# Editing a nanobody against a four helix bundle protein

The target is a four helix bundle protein from Flavobacteriaceae.

Target sequence: MRRHNFKKLQIWQEAMVLIDENYLLTSKLPDYEKYGLRTQMNRCSVSIASNISEGSSKGTDRHFLKYLDDSLGSAFEWETQLNVCHRQNFIEEELFLKLEDQVKKVQCKISNFMDSLDPDK

Starting nanobody, numbered sequentially along the chain: QVQLVESGGGLVQPGGRLRLSCAASGFTKGIDSMQWYRQSPGTERELVAAIEIDDDDTDYGDSVKGRFTISRDNAKTTVYLEMNSLKPEDTATYYCSAQDSVTRYWGRGTQVTVSS

In silico complex, binder last:
Amino acid sequence: MRRHNFKKLQIWQEAMVLIDENYLLTSKLPDYEKYGLRTQMNRCSVSIASNISEGSSKGTDRHFLKYLDDSLGSAFEWETQLNVCHRQNFIEEELFLKLEDQVKKVQCKISNFMDSLDPDK
Amino acid sequence: QVQLVESGGGLVQPGGRLRLSCAASGFTKGIDSMQWYRQSPGTERELVAAIEIDDDDTDYGDSVKGRFTISRDNAKTTVYLEMNSLKPEDTATYYCSAQDSVTRYWGRGTQVTVSS
């Protein structure tokens, strides 16, 4: 199958929610992070969802898995950037804990979906 | 308790026909699409045919296009693969798969052998 209906996938839907949360967070970062964490986190969060959708357009599950792996990598990168925000006191503890839990769930769901595409696992 | 059960495999002569069936049960979420894959020893599992449940949109692998047809019953729980003009290179284990919003599920497979 060369195309999947990626909008029906829970991983895409939850990645889109995470993007919304990311933009709320990064809009409040200090101006000196305009070309630093703000730009990097905005791009990284979007990459989580865009890699899912781009992978869904590929003609083989092998290629789909490669893009899903890139999406998972972006989710880990974003978690690191979130932790940097926390260590620099750019984010309140309650919101940090919420978003860290949220991105970890996205990571697990992407990984579980990837496993389901390989029947030998 | 999700189950996909394939049937209809067997031995057939070149140029022959077979119809595979896949019965799906135990899904708690709606099934979004169903597929047939095949695999020969030493090769990757390859997509043969797929159908989107909501609109019956279909797609086929290049090697089977024009010879194979995927369809489903009105209850949307059984999917079929009509295989015509069979060739020795179609010899493989055929697997049914189904995908909901979270997971792709797989059947155990049914053997198709095309030989004189």

All structures and outcomes here are computational predictions for the binding interface, not measurements.

## CDR3 and CDR2

Once A50L, Q99W and S101T are made, the predicted interaction with the target is severely undermined. In the starting design, our first template, binder Q99 rests against target F113, binder S101 shares a backbone hydrogen bond with target Q10, and binder A50 has no steady partner. The variant cannot be placed reliably, and no single edit can take the blame.

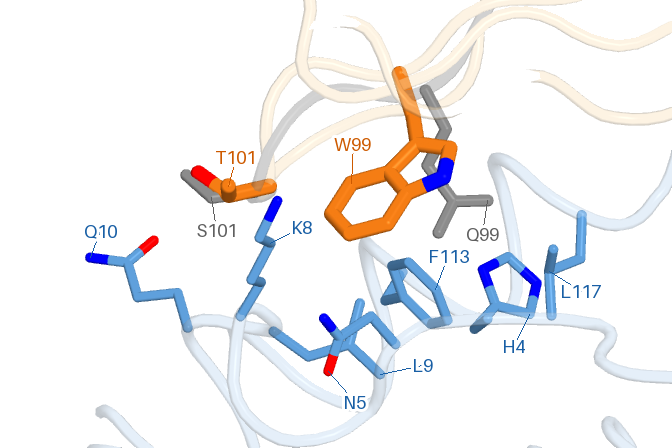
Q99W and S101T near target Q10 and F113, with old side chains gray, new ones orange and target residues blue. Throughout, dashed lines are the polar contacts of just the one model drawn; a bond that most other predictions lack is treated as absent in the text.

If D59S, S101Y and T103F are applied, binding is expected to drop sharply. Binder D59 lies against target M1 and forms a salt bridge with target R2, which neutral serine cannot do. The other edits add large rings to CDR3, where T103 only grazes target F113 and S116. No dependable complex emerges to show which change matters.

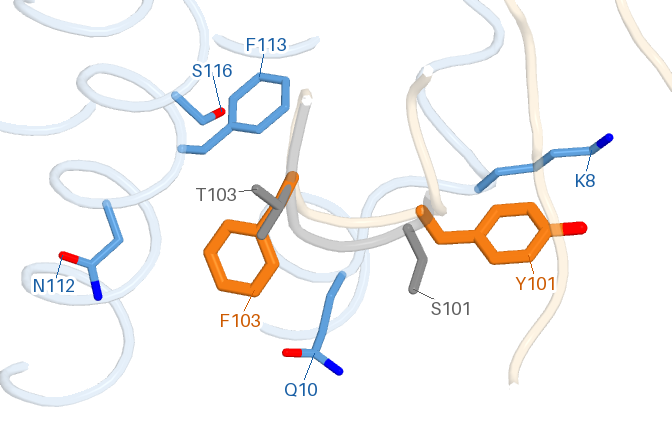
S101Y and T103F, overlaid on the template's pose, near target Q10, F113 and S116.

The pair A50I and R104E hurts modelled binding badly. Binder R104 forms a salt bridge with target D61, makes a backbone hydrogen bond to target S116 and leans on target L117. Glutamate could repel that aspartate, although the variant's position is uncertain and A50I may contribute.

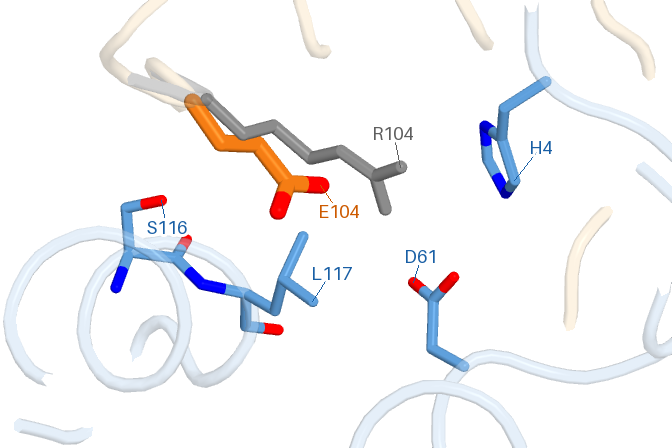
R104E, overlaid on the template's pose, beside target D61, S116 and L117.

Relative to the template, a variant with V102P and R104G is predicted to bind far worse. Binder V102 normally touches target Q10. Proline restricts the backbone, while glycine loosens it and removes arginine's entire side chain. Together they may distort CDR3, but there is no trustworthy bound structure to check.

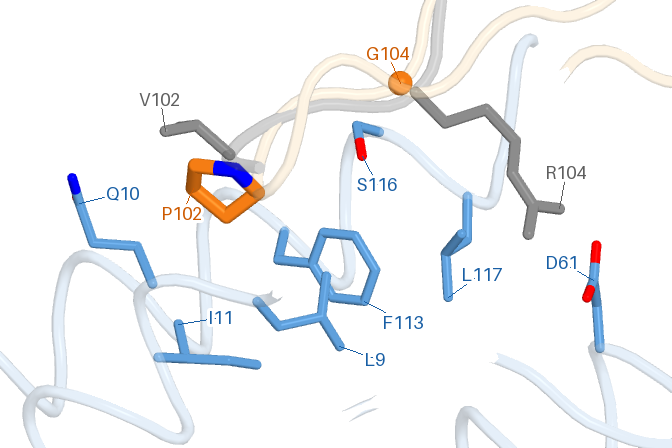
V102P and R104G, overlaid on the template's pose, near target Q10, D61 and L117.

R104Y alone makes the nanobody a poorer predicted binder. Tyrosine hydrogen bonds to target R2 and H4 and settles among H4, F113, S116 and L117. However, the salt bridge to target D61 goes, and binder Q99 loses target F113. In this template, those losses seem to outweigh the gains.

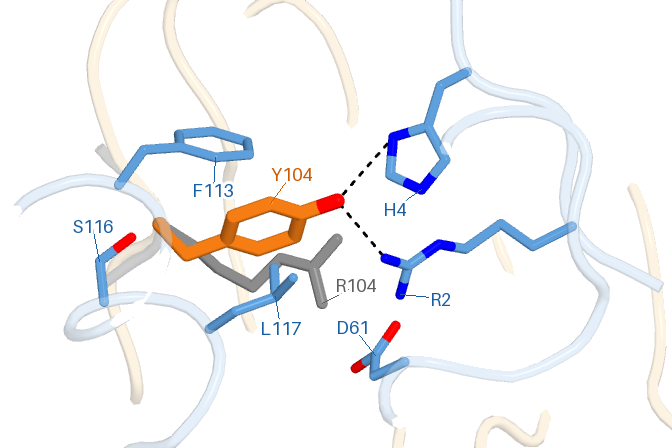
R104Y among target R2, H4, D61, F113, S116 and L117.

Once D54S and D59H are made, the computed interaction is greatly weakened. These CDR2 aspartates form salt bridges with target K8 and R2, respectively, and the variant finds no convincing way to sit on the target. Losing negative charge opposite the target's basic N-terminal stretch is a plausible cause.

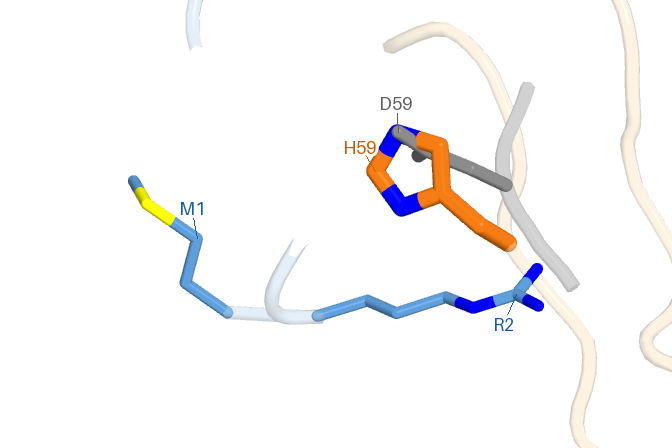
D59H beside target M1 and R2.

If Q99L is applied, predicted binding falls steeply. Leucine keeps the contact with target F113 and adds target H4, while binder L47 reaches target R3 and binder R104 hydrogen bonds to that same histidine. These contacts look favorable and do not explain the result.

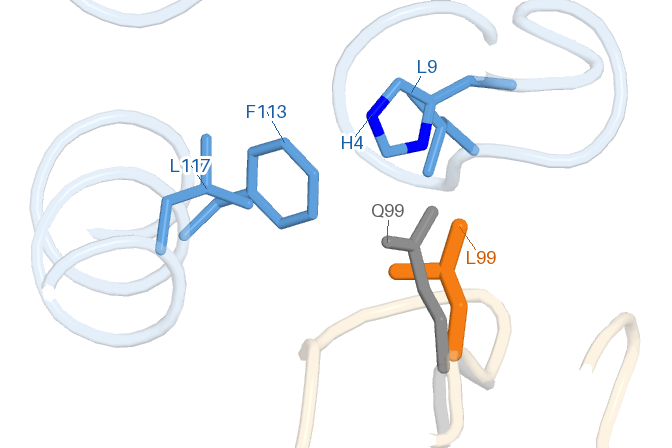
Q99L near target H4, L9, F113 and L117.

Combining A50W, D100V and S101Y does serious harm to computed binding. In the template, binder A50 has no consistent contact, D100 just brushes target L9, and S101 holds target Q10 through its backbone. The larger rings may not fit, though the variant's placement is too uncertain to tell.

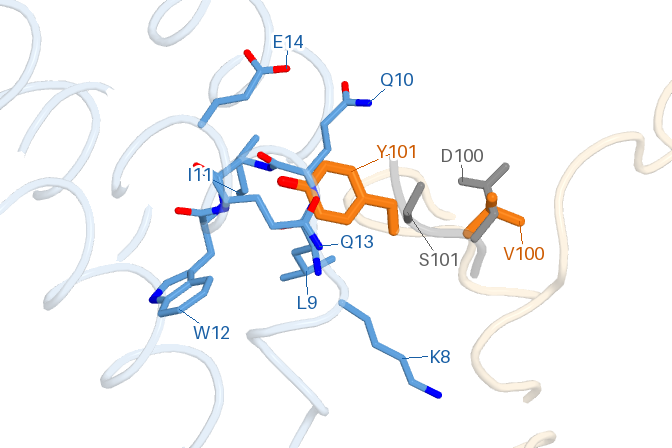
D100V and S101Y, overlaid on the template's pose, near target K8, L9 and Q10.

S101Y by itself is also predicted to bind far worse than the template. Tyrosine could in principle keep serine's backbone hydrogen bond to target Q10, yet no reliable complex appears. Such a close approach of the two backbones may leave little room for a ring. This edit could be enough to account for both earlier variants that contain it.

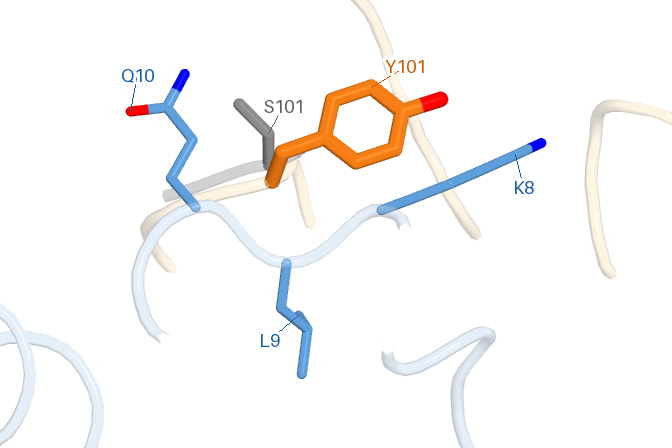
S101Y beside target K8, L9 and Q10.

Together, A50S, D59L and D100Q make the nanobody a much poorer predicted binder. Leucine cannot replace binder D59's salt bridge to target R2, and D100Q removes further negative charge. Weaker electrostatic attraction is one possible reading, but the new contacts cannot be determined.

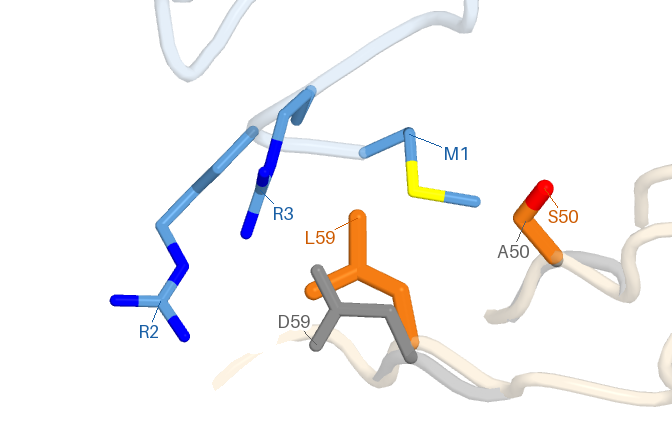
D59L and A50S, overlaid on the template's pose, near target M1, R2 and R3.

## CDR3 along the target's C-terminal helix

Once D100E and R104K are made, the modelled interaction is badly undermined. Both edits preserve charge, yet the variant has no well-defined position on the target. Shape may matter too: lysine lacks the flat, branched tip that arginine offers target D61. The longer acid at binder position 100 could also be responsible.

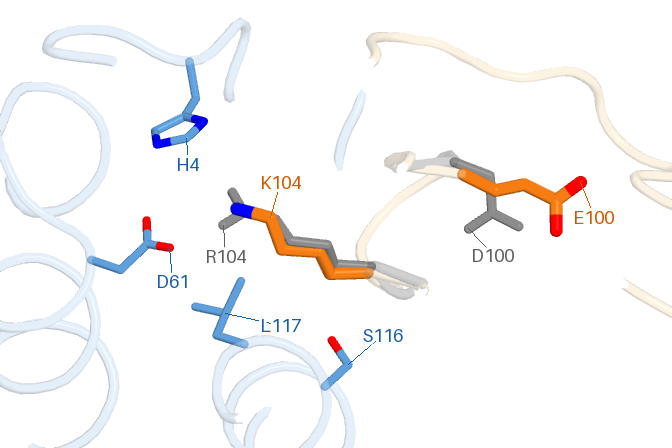
R104K and D100E, overlaid on the template's pose, with target H4, D61, S116 and L117.

If R104N is applied, binding is expected to go down a long way. Asparagine keeps the backbone hydrogen bond to target S116 and still touches target L117, but gives up the salt bridge to target D61. New hydrogen bonds from binder Y37 and Q99 to target R3 and H4 apparently do not compensate.

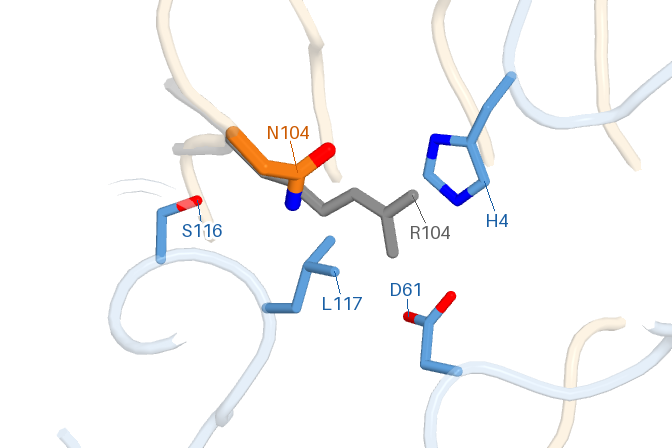
R104N near target H4, D61, S116 and L117.

V102W hurts predicted binding severely. Tryptophan retains valine's contact with target Q10 and extends to target K109, while binder T103 gains a hydrogen bond to target S116. Nothing in these contacts accounts for the drop, though the bulky ring may be awkward to accommodate.

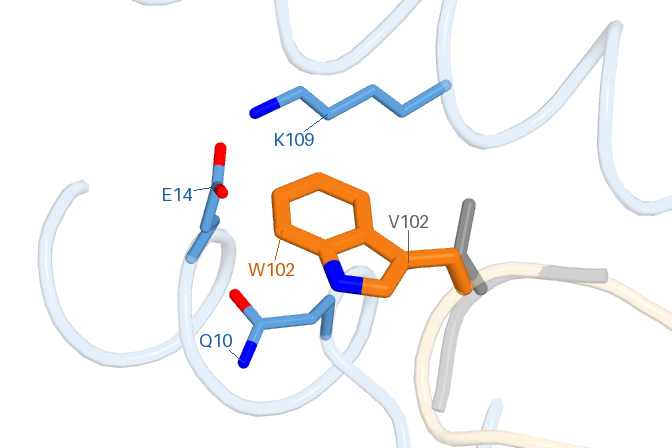
V102W near target Q10, E14 and K109.

Relative to the template, a variant with V102L and T103Q is predicted to bind better. Leucine spans target Q10 and K109, and glutamine rests against target S116, which threonine only skimmed. Binder S101 also adds hydrogen bonding and packing with target Q10. Modestly longer side chains may fill this space more comfortably, though neither edit is tested alone. This variant becomes the template.

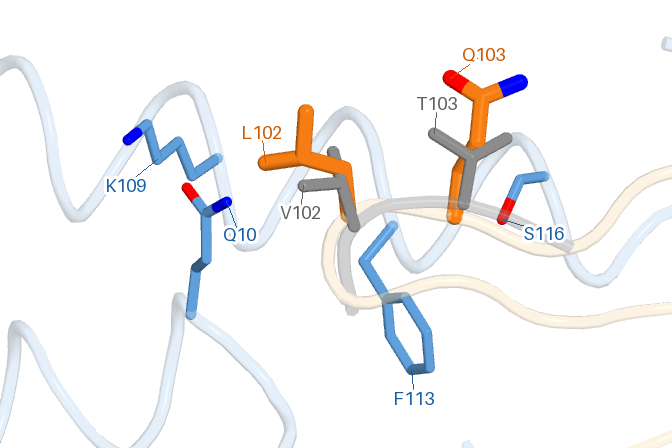
V102L and T103Q near target Q10, K109, F113 and S116.

## Around target H4 and F113

Adding D32N, A50P and R104Y makes the nanobody a better predicted binder. Binder N32 stays against target K8, and P50 lightly touches target M1. Binder Y104 trades the salt bridge with target D61 for a hydrogen bond to target H4 and contact with F113. Elsewhere, binder R45 pairs with target D120, and binder Q99 shifts from target F113 to L9.

Since R104Y alone was unfavorable in the starting design, its value may depend on the surrounding edits. All three are carried into the new template.

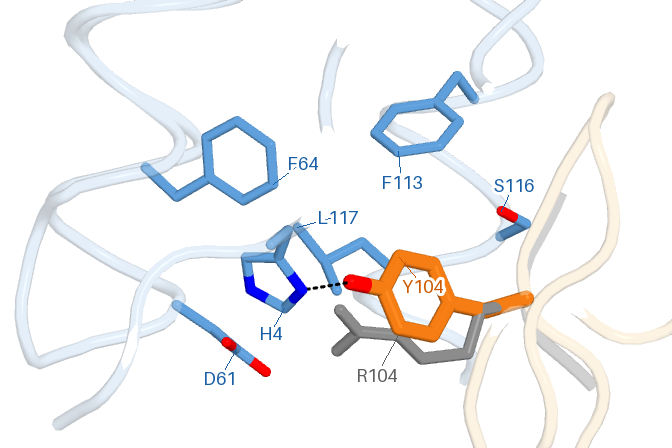
R104Y among target H4, D61, F64, F113, S116 and L117.

Once Y104Q is made, the predicted interaction is greatly weakened. Glutamine still holds target S116 and L117, but loses tyrosine's hydrogen bond to target H4 and its contact with F113. Binder R45 also parts from target D120. The result suggests that a ring tipped with a hydroxyl suits this spot, where the target's N-terminal loop meets its helix.

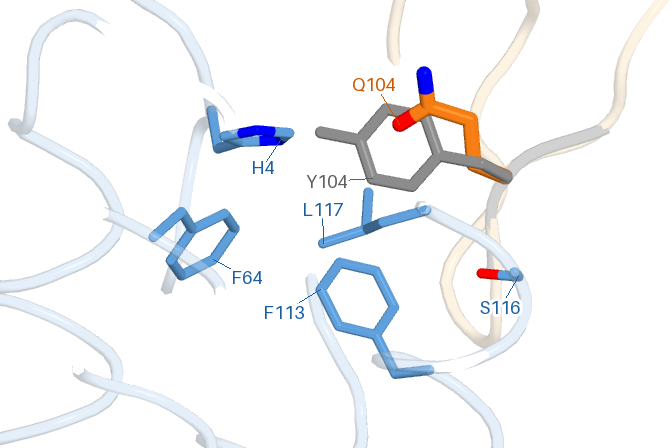
Y104Q near target H4, F113, S116 and L117.

If Q99L is applied to the current template, predicted binding goes up. Where glutamine touched only target L9, leucine nestles among target H4, L9 and F113, a largely nonpolar patch. Binder L47 and P50 gain contact with target R3, and binder E52 hydrogen bonds to the backbone of target N5, although the binder's R45 salt bridge and W106 contact with target P119 are lost.

The same edit was very costly in the starting design, where leucine did not reach target L9. The intervening edits may let it sit differently. L99 joins the template.

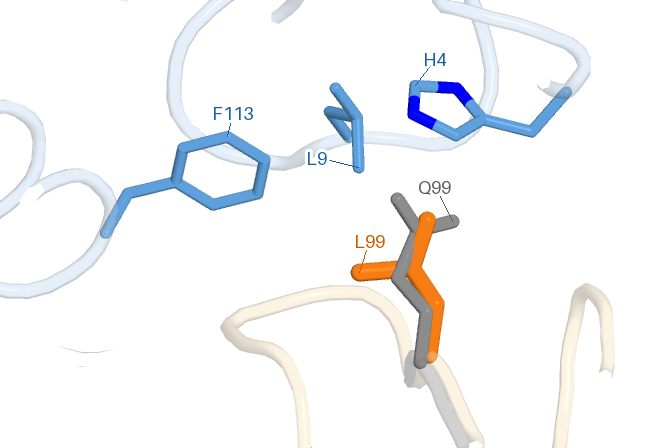
Q99L among target H4, L9 and F113.

## The target's N-terminal stretch

P50D hurts modelled binding. Proline lies against target M1 and R3, whereas aspartate only grazes R3 and forms no salt bridge despite the opposite charges. Binder E52 loses its bonds to target N5 and K8, and binder T58 its backbone hydrogen bond to target R2. Proline may help hold this part of CDR2 in position, and it stays in the template.

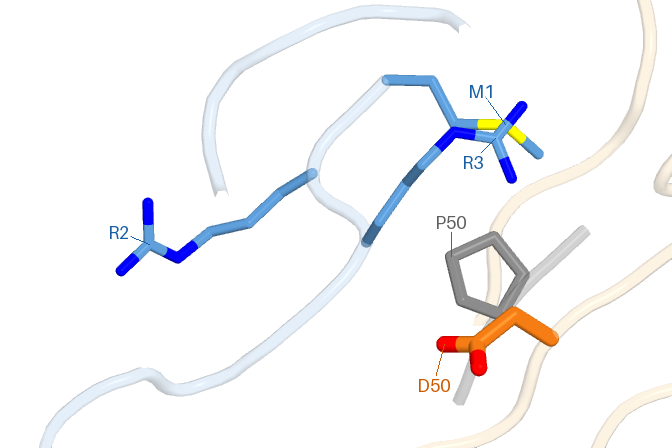
P50D beside target M1, R2 and R3.

Relative to the template, a variant with N32E, P50A and Y104H is expected to bind far worse. Glutamate gains a salt bridge to target K8, but alanine gives up target M1 and R3. Histidine keeps tyrosine's contacts with target F113, S116 and L117 without its hydrogen bond to H4. Binder E52 and T58 lose hydrogen bonds too. The losses seem to outweigh the new charge pair, though the edits cannot be judged separately.

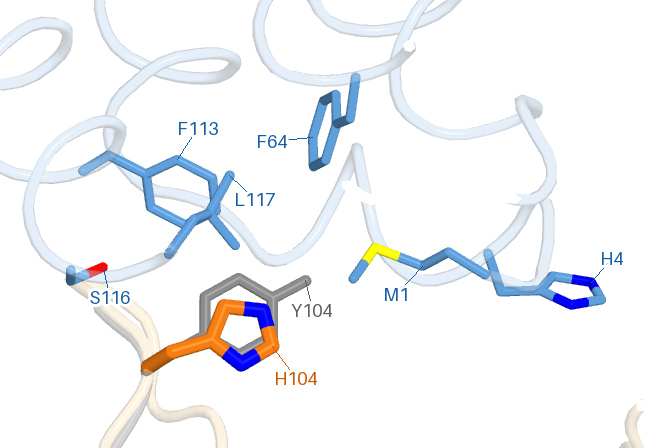
Y104H near target H4, F113, S116 and L117.

## The whole interface

The best design carries D32N, A50P, Q99L, V102L, T103Q and R104Y. It is predicted to bind far better than the start, with a confidently modelled interface.

Final sequence: QVQLVESGGGLVQPGGRLRLSCAASGFTKGINSMQWYRQSPGTERELVAPIEIDDDDTDYGDSVKGRFTISRDNAKTTVYLEMNSLKPEDTATYYCSALDSLQYYWGRGTQVTVSS

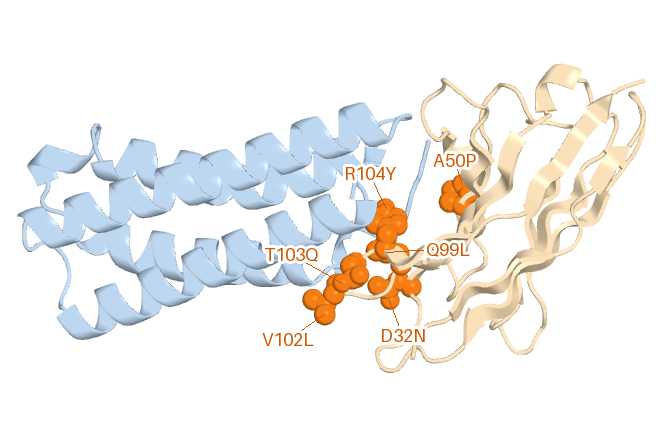
The final complex, with the target pale blue, the binder pale orange and side chains that differ from the start as orange spheres.

In CDR3, the predictions favor leucine at 99 against target H4, L9 and F113, and a small serine at 101 beside target Q10. Leucine at 102 and glutamine at 103 are favored as a pair, covering target Q10, K109 and S116. Binder position 104 appears to need reach and a polar tip: arginine to target D61 in the starting context, or tyrosine to target H4 and F113 in the final one. Both L99 and Y104 are favored only alongside other edits.

In CDR2, the predictions favor proline at 50 against target M1 and R3, with acidic E52 and D54 facing target K8, and D57 and D59 facing target R2. The binder's unedited framework adds support, with Y37, E44 and W106 engaging target D61, R62 and S116, respectively.

The predictions argue against large rings at binder positions 101 and 102, aspartate at 50, and asparagine or glutamine at 104. They also disfavor stripping the acids from 54 and 59, though that evidence comes only from combined edits.